A binder for this site on a thioredoxin family protein from Sulfuricurvum sp. had to reconcile two kinds of chemistry. The surface combined a nonpolar patch of proline, phenylalanine and isoleucine with exposed loop backbone and charged side chains, and covering the former risked stripping water from the latter without supplying new partners. All structures and outcomes described here reflect how a structure prediction model saw the interface, and none was measured in a laboratory.

The target sequence was: MFKYFVGLVCGVSLFAANIEVTSYDNVKKAIKNSSKYSVVVLGNDPCPFCKITMESVKKLDQKYNEKAQFFYINLDFNEEARSDYSVFATPNVLFFSADGKLLEQKIGGLNEIGFAKKIDSFGSK

The starting design, a 64-residue minibinder, was: MEEARELLERFDDEEAFYILAKKFEDDAFEFQDKYGGNDIERFFDYLYEKYPDEVYELLKEALQ

Computed backbone of the complex, before any changes:
Amino acid sequence: MFKYFVGLVCGVSLFAANIEVTSYDNVKKAIKNSSKYSVVVLGNDPCPFCKITMESVKKLDQKYNEKAQFFYINLDFNEEARSDYSVFATPNVLFFSADGKLLEQKIGGLNEIGFAKKIDSFGSK
Amino acid sequence: MEEARELLERFDDEEAFYILAKKFEDDAFEFQDKYGGNDIERFFDYLYEKYPDEVYELLKEALQ
């Protein structure tokens, strides 16, 4: 009975919310095709606070992957996004509803608690 | 403070900001919310007033 008890090792306790580094074009497509909220971090590469903000997402409980999808866009390679959202300082954080409406643009970053509060507020009751 | 400022000047601004903000994350987000920027000199002053010995030692260790 236990000859093939080779348990699949689930990566439990090592997983948190995933943030995908991608292009603005892909984010626009992903938001249109999603039934989840979308959280988009707009940053660039010499940006220590962008890095800390991304780390904050990675600290979120993995349950938030079910409610929202998370993206990071490097504005140095995606100038249309910089223009479309009038980004003068990085980071900015965009929050989209499940139907693709921009709910909020936060100038600056967020810590783990800040992200959790925003995401929790989007479907409360 | 002058000794810690001299250490600070040996870093790129972005490197110094990250090192300080990583150690003092809650203060970093409070600073951003209050002052709206990434000015390393102001952030250093903000932290040094609160944690002068820790800031000095952190920068000294980061330079080894």
């Amino acid at each position: 009975m236990f000859k093939y008890f080779v348990g699949l090792v689930c990566g439990v306790s090592l997983f948190a919310a995933n943030i995908e580094v991608t292009s603005y074009d892909n984010v626009k497509k992903a938001i249109k095709n999603s039934s989840k909220y979308s959280v988009v971090v707009l940053g660039n590469d010499p940006c220590p606070f962008c890095k800390i903000t991304m780390e904050s997402v990675k600290k979120l409980d993995q349950k938030y992957n079910e409610k929202a999808q998370f993206f990071y866009i490097n504005l140095d390679f995606n100038e249309e996004a910089r223009s479309d959202y009038s980004v003068f300082a990085t980071p900015n954080v965009l929050f989209f509803s499940a139907d693709g409406k921009l709910l909020e643009q936060k100038i600056g970053g967020l810590n783990e608690i800040g992200f959790a509060k925003k995401i929790d507020s989007f479907g409360s009751k | 403070m002058e000794e810690a400022r001299e250490l600070l000047e040996r870093f790129d601004d972005e490197e110094a900001f990250y090192i300080l903000a990583k150690k003092f994350e809650d203060d970093a987000f409070e600073f951003q919310d209050k002052y709206g920027g990434n000015d390393i000199e102001r952030f250093f002053d903000y932290l040094y007033e609160k944690y002068p010995d820790e800031v000095y030692e952190l920068l000294k260790e980061a330079l080894q």

The binder met the target through its second and third helices. Each candidate was made from the working design, the best one up to that point, and compared with it.

The first candidate combined E14K and Y18F in helix 2. Binder E14 had rested against target P46 and P48, while Y18 had touched target P48, K51 and I52 and formed a hydrogen bond with E55. In predicted binding, the variant underperformed the working design. It could not be placed reliably on the target, so its contacts were unknown. Loss of the tyrosine hydroxyl was a plausible cause, although the charge reversal could also have contributed.

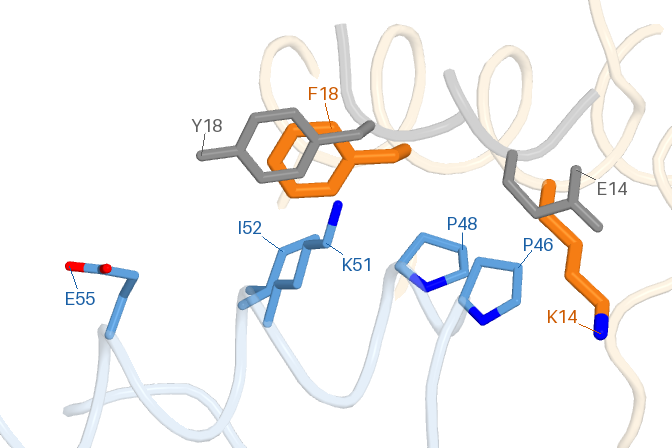
The Y18F and E14K sites, with old side chains in gray, new ones in orange and target P46, P48, K51, I52 and E55 in blue. These views use one predicted model apiece and draw its polar contacts as dashes; some don't hold up in repeat predictions, and the text doesn't count them.

Q32R and D33E altered neighbors in helix 3. Binder Q32 had contacted target F49 and G108 and hydrogen-bonded to the G109 backbone, and D33 had formed a salt bridge with target K106. Taken together, the mutations appeared to disfavor modelled binding. No dependable arrangement of the complex emerged. Both side chains grew longer, which may have put their polar ends out of register with the target.

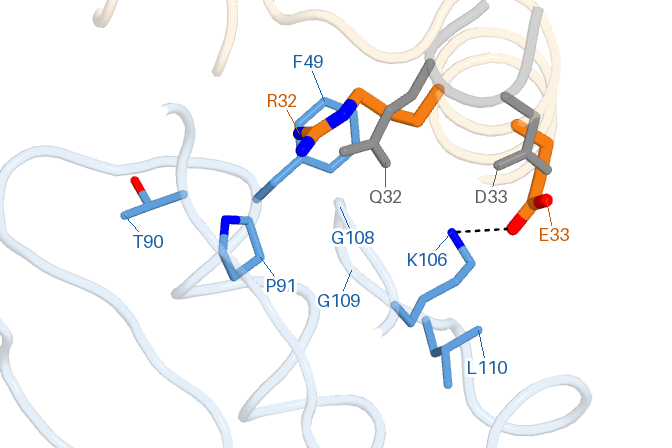
Q32R and D33E beside target F49, K106, G108 and G109.

A28Q replaced a helix 3 alanine whose methyl group had lain against target F49. The variant was predicted to bind the target worse, and its position remained uncertain. The space beside the aromatic ring probably had little room for a longer side chain.

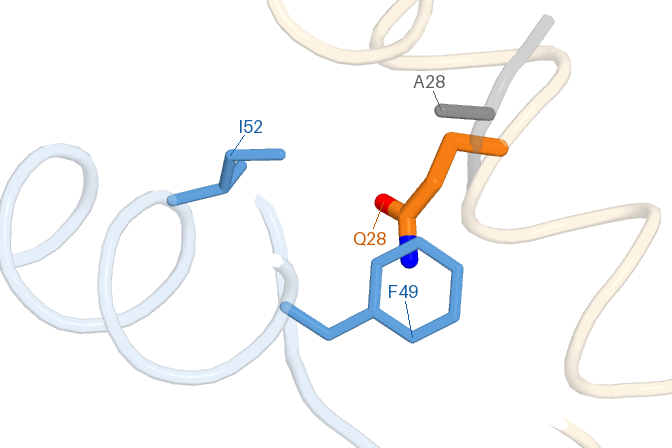
A28Q with target F49 and I52.

F29S exchanged a helix 3 phenylalanine that had reached from target F49 and I52 to the loop residues G109, L110 and N111. This mutation within the binding region disfavored computed binding. The model did not settle on a docking geometry. Serine presumably could not fill the space that the ring had occupied between the target's helix and loop. The starting sequence remained the working design.

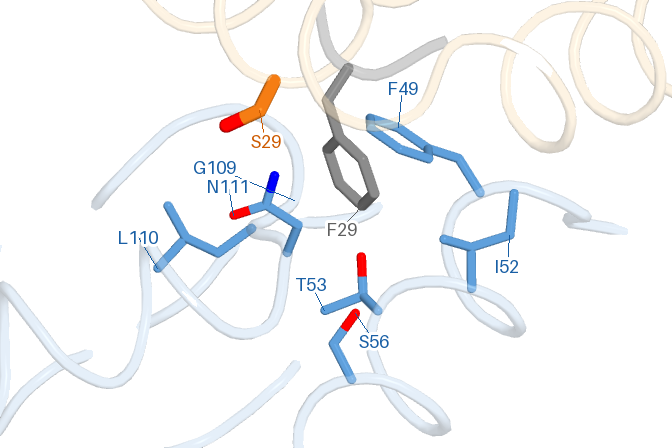
F29S among target F49, I52, G109, L110 and N111.

The next candidate paired F17T in helix 2 with F43L in helix 4. Binder F17 had leaned on target P48 and F49, whereas F43 had made no consistent contact with the target. The variant's predicted binding far outperformed that of the working design, and both mutations were kept. T17 still touched P48 and F49, and L43 stayed out of the interface. Elsewhere, binder A21 came against target F49, and binder D26 gained a hydrogen bond to target N111. The compact threonine may have let the helices seat more closely, but its effect could not be separated from any repacking around L43.

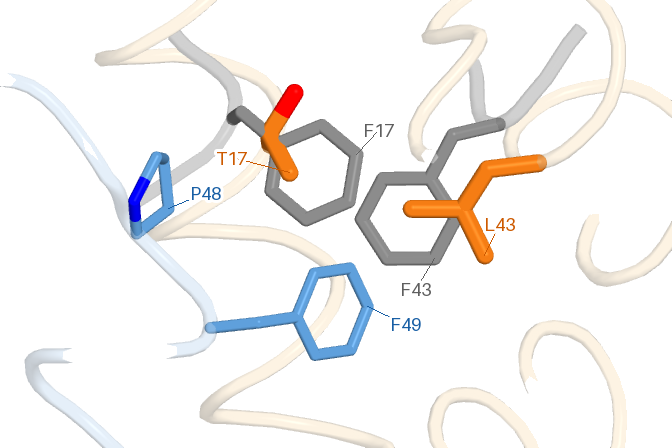
F17T and F43L, shown with target P48 and F49.

Q32W changed the glutamine that had touched target F49 and G108 and bonded to the G109 backbone. Taken on its own, it appeared to favor binding in the prediction, and it was carried forward. W32 gave up that hydrogen bond but spread across target F49, A89, T90, I107 and G108. Binder Y18 also gained packing against target E55, while binder E14 lost touch with P48. The broad indole ring likely buried enough surface between the target's loops to outweigh the lost bond.

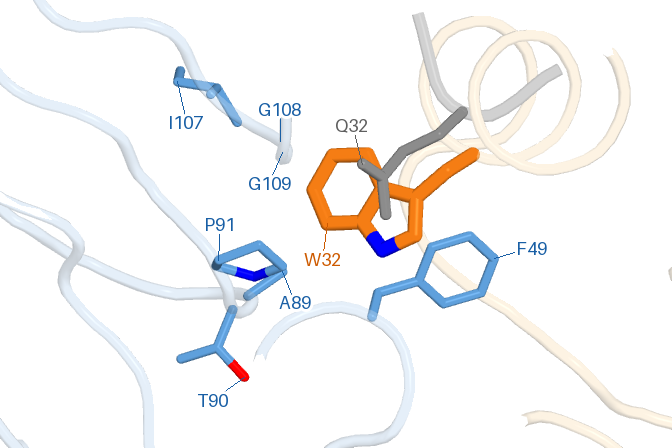
Q32W with target F49, A89, T90, I107, G108 and G109.

T17F, L20F, W32M and D33E were introduced together. Binder T17 had contacted target P48 and F49, W32 had covered F49 and the nearby loops, and D33 had paired with target K106; L20, in helix 2, had no regular target partner. The variant was expected to bind the target far worse, and no trustworthy complex was obtained. Restoring bulk at position 17 and removing the indole at 32 were both reasonable explanations, but the four mutations could not be disentangled.

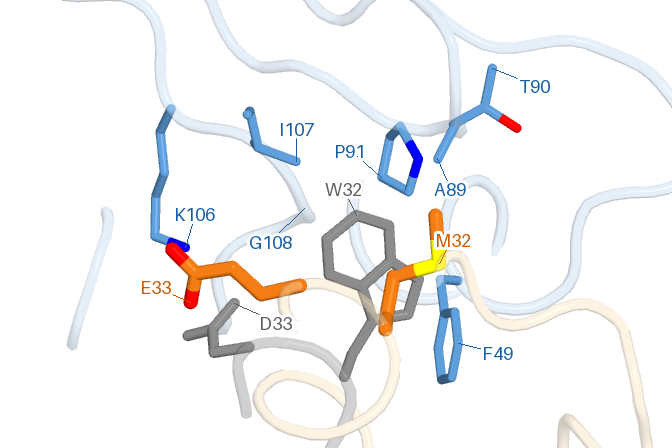
W32M and D33E near target F49, A89, T90, K106 and I107.

Another candidate carried W32R and N38H. Binder W32 had lain across target F49, A89, T90, I107 and G108, and N38, in a binder loop, had also touched F49. These mutations within the binding region disfavored predicted binding. R32 retained F49 and G108 and hydrogen-bonded to the T90 backbone, but no longer reached A89 or I107. H38 made no lasting contact, and binder E14 regained target P48. The new hydrogen bond apparently did not make up for the reduced packing at the two positions.

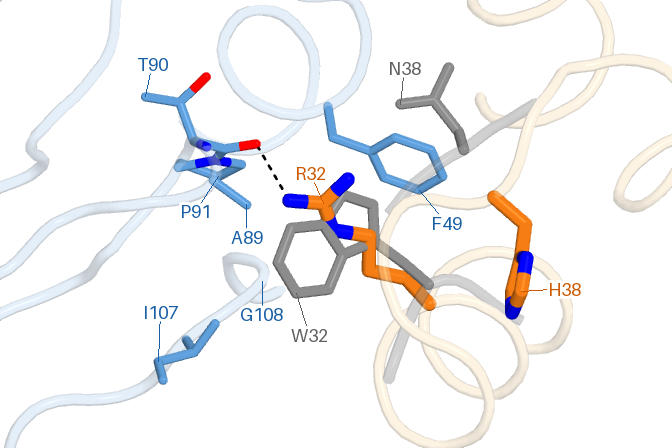
W32R and N38H with target F49, A89, T90, I107 and G108.

Y18S was then combined with D33E. Binder Y18 had packed along target K51, I52 and E55 and hydrogen-bonded to E55, and D33 had formed its salt bridge with target K106. Modelled binding fell far short of the working design's, and the binder's placement was unresolved. Serine retains a hydroxyl but probably lacked the reach and surface of tyrosine, although D33E may have shared in the loss.

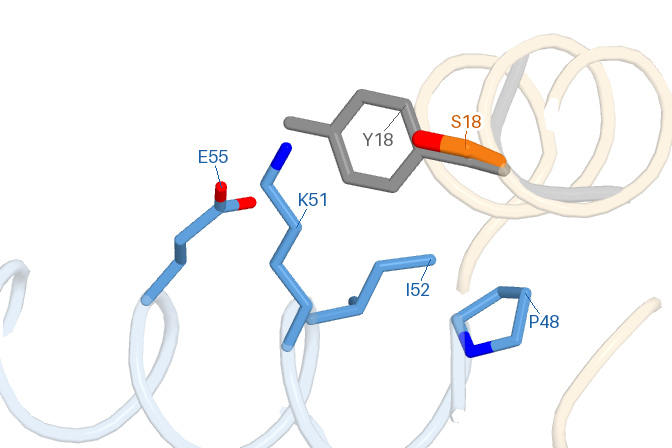
Y18S, laid onto the earlier design's pose, with target P48, K51, I52 and E55.

E2D shortened an acidic residue in helix 1 that had no persistent contact with the target. Taken on its own, it appeared to be binding-neutral in the model, and the working design was left unchanged. D2 likewise found no target partner, as suited a conservative change away from the interface.

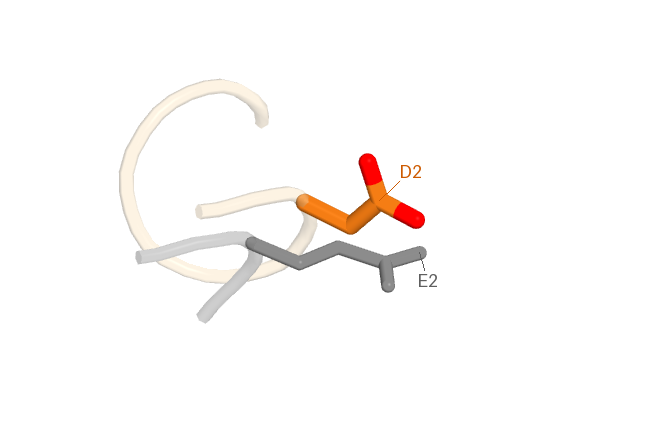
E2D, with no target residue close enough to be drawn.

E2D then recurred alongside E14D, D26E and D39N. Binder E14 had touched target P46, and D26, in helix 3, had hydrogen-bonded to target N111; neither E2 nor the loop residue D39 had engaged the target. The variant was predicted to bind the target better, and all four mutations entered the working design. D14 contacted both P46 and P48, E26 only grazed N111, and D2 and N39 stayed clear of the target. A closer fit of the shorter acid against the prolines may have helped, but no single mutation could be credited.

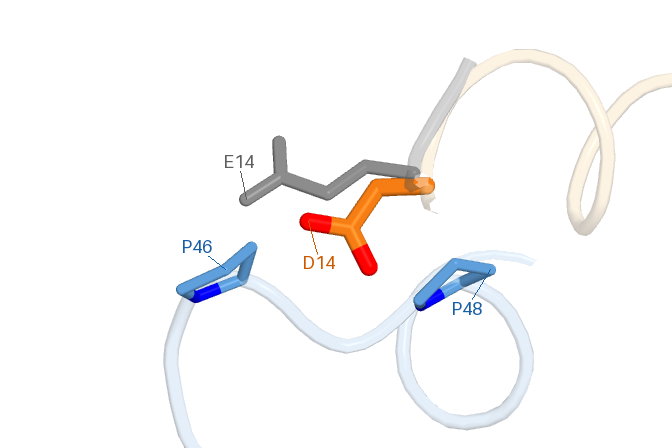
E14D beside target P46 and P48.

E25Q and F29Y both lay in helix 3. Binder E25 had touched target I52 and formed a salt bridge with K59, and F29 had sat among target F49, I52, G109, L110 and N111. This pair within the binding region disfavored computed binding. Q25 kept the I52 contact but lost the salt bridge. Y29 preserved the ring's contacts and added hydrogen bonds to the target T53 side chain and the backbones of T53 and L110. Those bonds may have failed to repay either the lost charge pair or the cost of burying a hydroxyl.

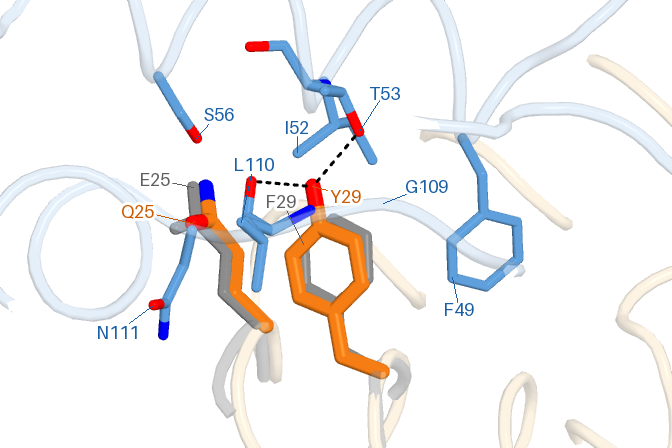
F29Y and E25Q with target F49, I52, T53, L110 and N111.

A28F placed an aromatic ring where the binder's alanine had met target F49. The variant's predicted binding underperformed the working design by a wide margin, and no well-defined complex resulted. Since polar glutamine and nonpolar phenylalanine had both fared poorly here, size was the likelier constraint.

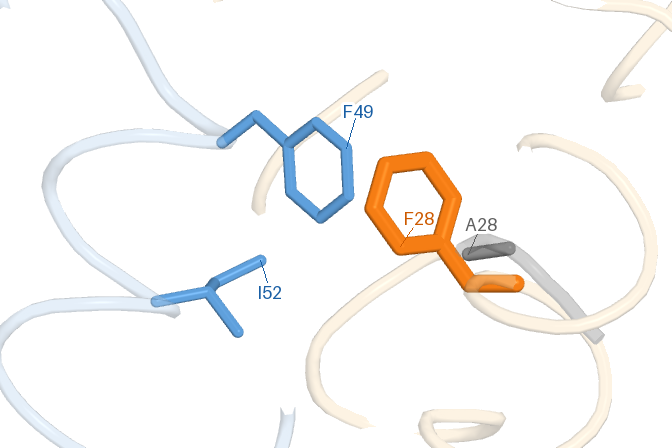
A28F next to target F49 and I52.

T17L and K22S changed helix 2. Binder T17 had touched target P48 and F49, while K22 had formed a salt bridge with target E55 and lain near the like charge of K59. Together, the mutations appeared to disfavor modelled binding strongly. L17 kept only P48, and S22 merely brushed target I52. Leucine may have fitted less well than threonine beside F49, and removal of the salt bridge offered a second explanation.

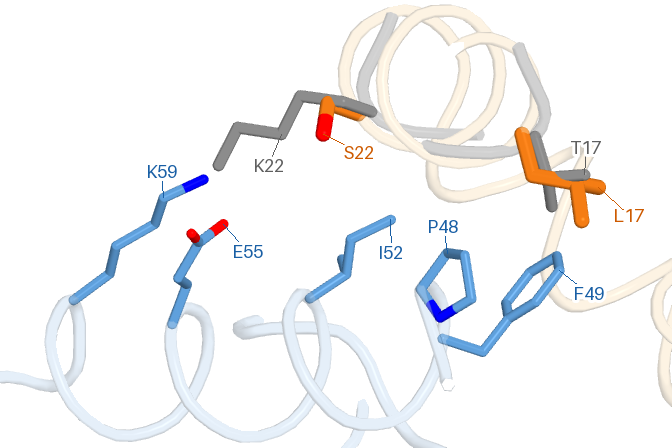
T17L and K22S with target P48, F49, I52, E55 and K59.

D14Q, E25A, D33E and N38Y were spread across the interface. On the target, D14 had contacted P46 and P48, E25 had engaged I52 and K59, D33 had paired with K106, and N38 had touched F49. The variant was computed to bind the target far worse. Q14, E33 and Y38 kept their predecessors' partners, but A25 lost both of its own, and binder K22 no longer lay near target K59. The loss at position 25 was the most visible possible cause and agreed with the result involving E25Q, though neither mutation was examined alone.

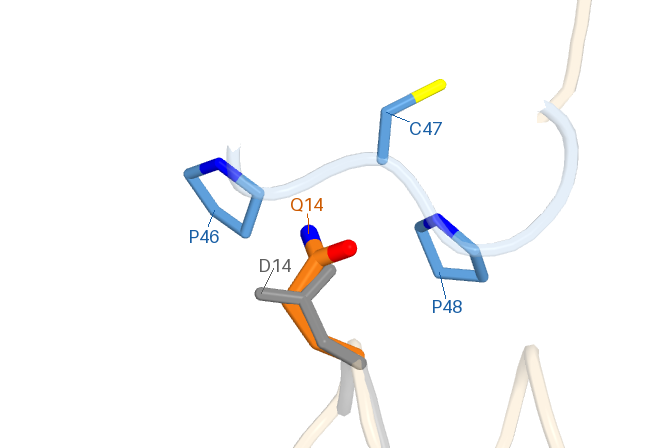
D14Q beside target P46, C47 and P48.

K22S and D33E altered two binder residues that had formed salt bridges, with target E55 and K106 respectively. These mutations within the binding region heavily disfavored predicted binding. S22 made only glancing contact with target I52, and E33 scarcely met K106. Disrupting charge pairs on both helices at once probably accounted for the decline.

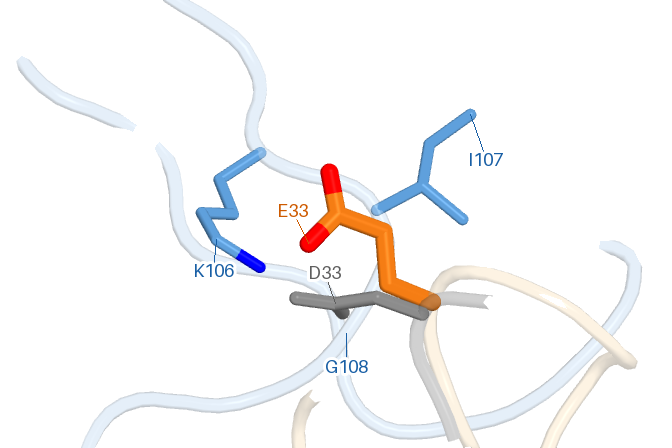
D33E with target K106, I107 and G108.

K22F and D33Y put aromatic residues in place of the same binder partners of target E55 and K106. In expected binding, the variant trailed the working design by a large margin, and its orientation on the target could not be established. Neither ring could form a salt bridge, and added bulk seemed to be no substitute for complementary charge.

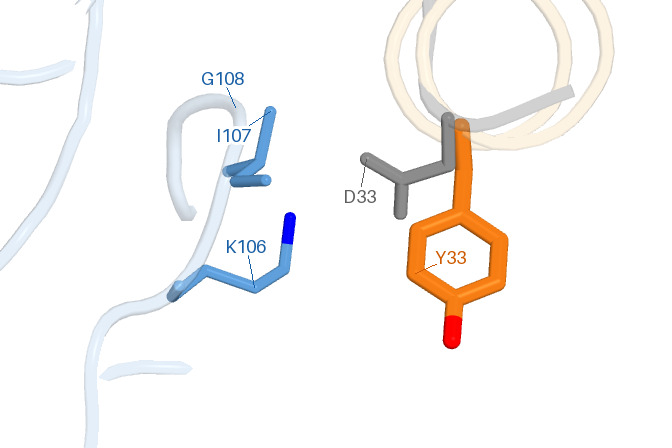
D33Y, laid onto the earlier design's pose, with target K106, I107 and G108.

The best design overall carried E2D, E14D, F17T, D26E, Q32W, D39N and F43L. It was predicted to bind far better than the starting design, and its interface was modelled with confidence.

Its sequence was: MDEARELLERFDDDEATYILAKKFEEDAFEFWDKYGGNNIERLFDYLYEKYPDEVYELLKEALQ

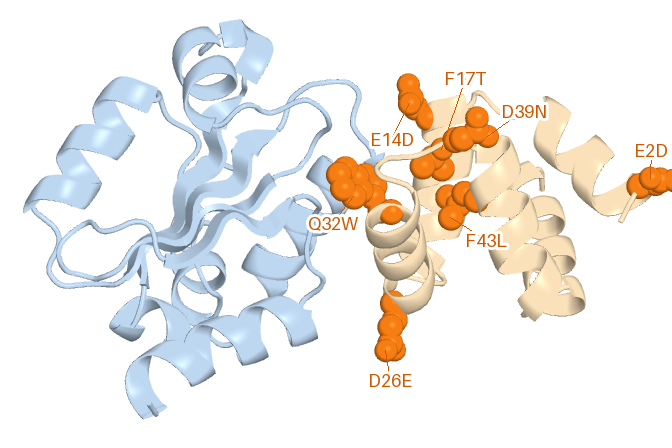
The whole final complex, with the target in pale blue, the binder in pale orange and side chains that differ from the start as orange spheres.

The predictions favored a binder that surrounded target F49 with a mixture of large and small side chains. Binder F29 spanned the gap from F49 and I52 to the G109–N111 loop. Tryptophan at position 32, the only gain traced to a single mutation, covered target F49, A89, T90, P91, I107 and G108 in the final complex and hydrogen-bonded to the T90 backbone. The small binder residues T17, A21 and A28 fitted against F49, joined by N38 from a loop, while D14 rested on target P46 and P48. Around this center, the preferred designs supplied polar partners: Y18 packed on target K51 and I52 and bonded to E55, and binder K22, E25 and D33 paired with target E55, K59 and K106, respectively.

The predictions argued most directly against enlarging A28 or shrinking F29 to serine. On the weaker evidence of combined mutations, they also discouraged larger residues at position 17, replacement of Y18 or W32, and removal of the charges at 22, 25 or 33. Every candidate containing D33E fared worse, although that mutation was never isolated, and additional hydrogen bonds did not rescue candidates that had given up packing or a salt bridge without covering more of the target.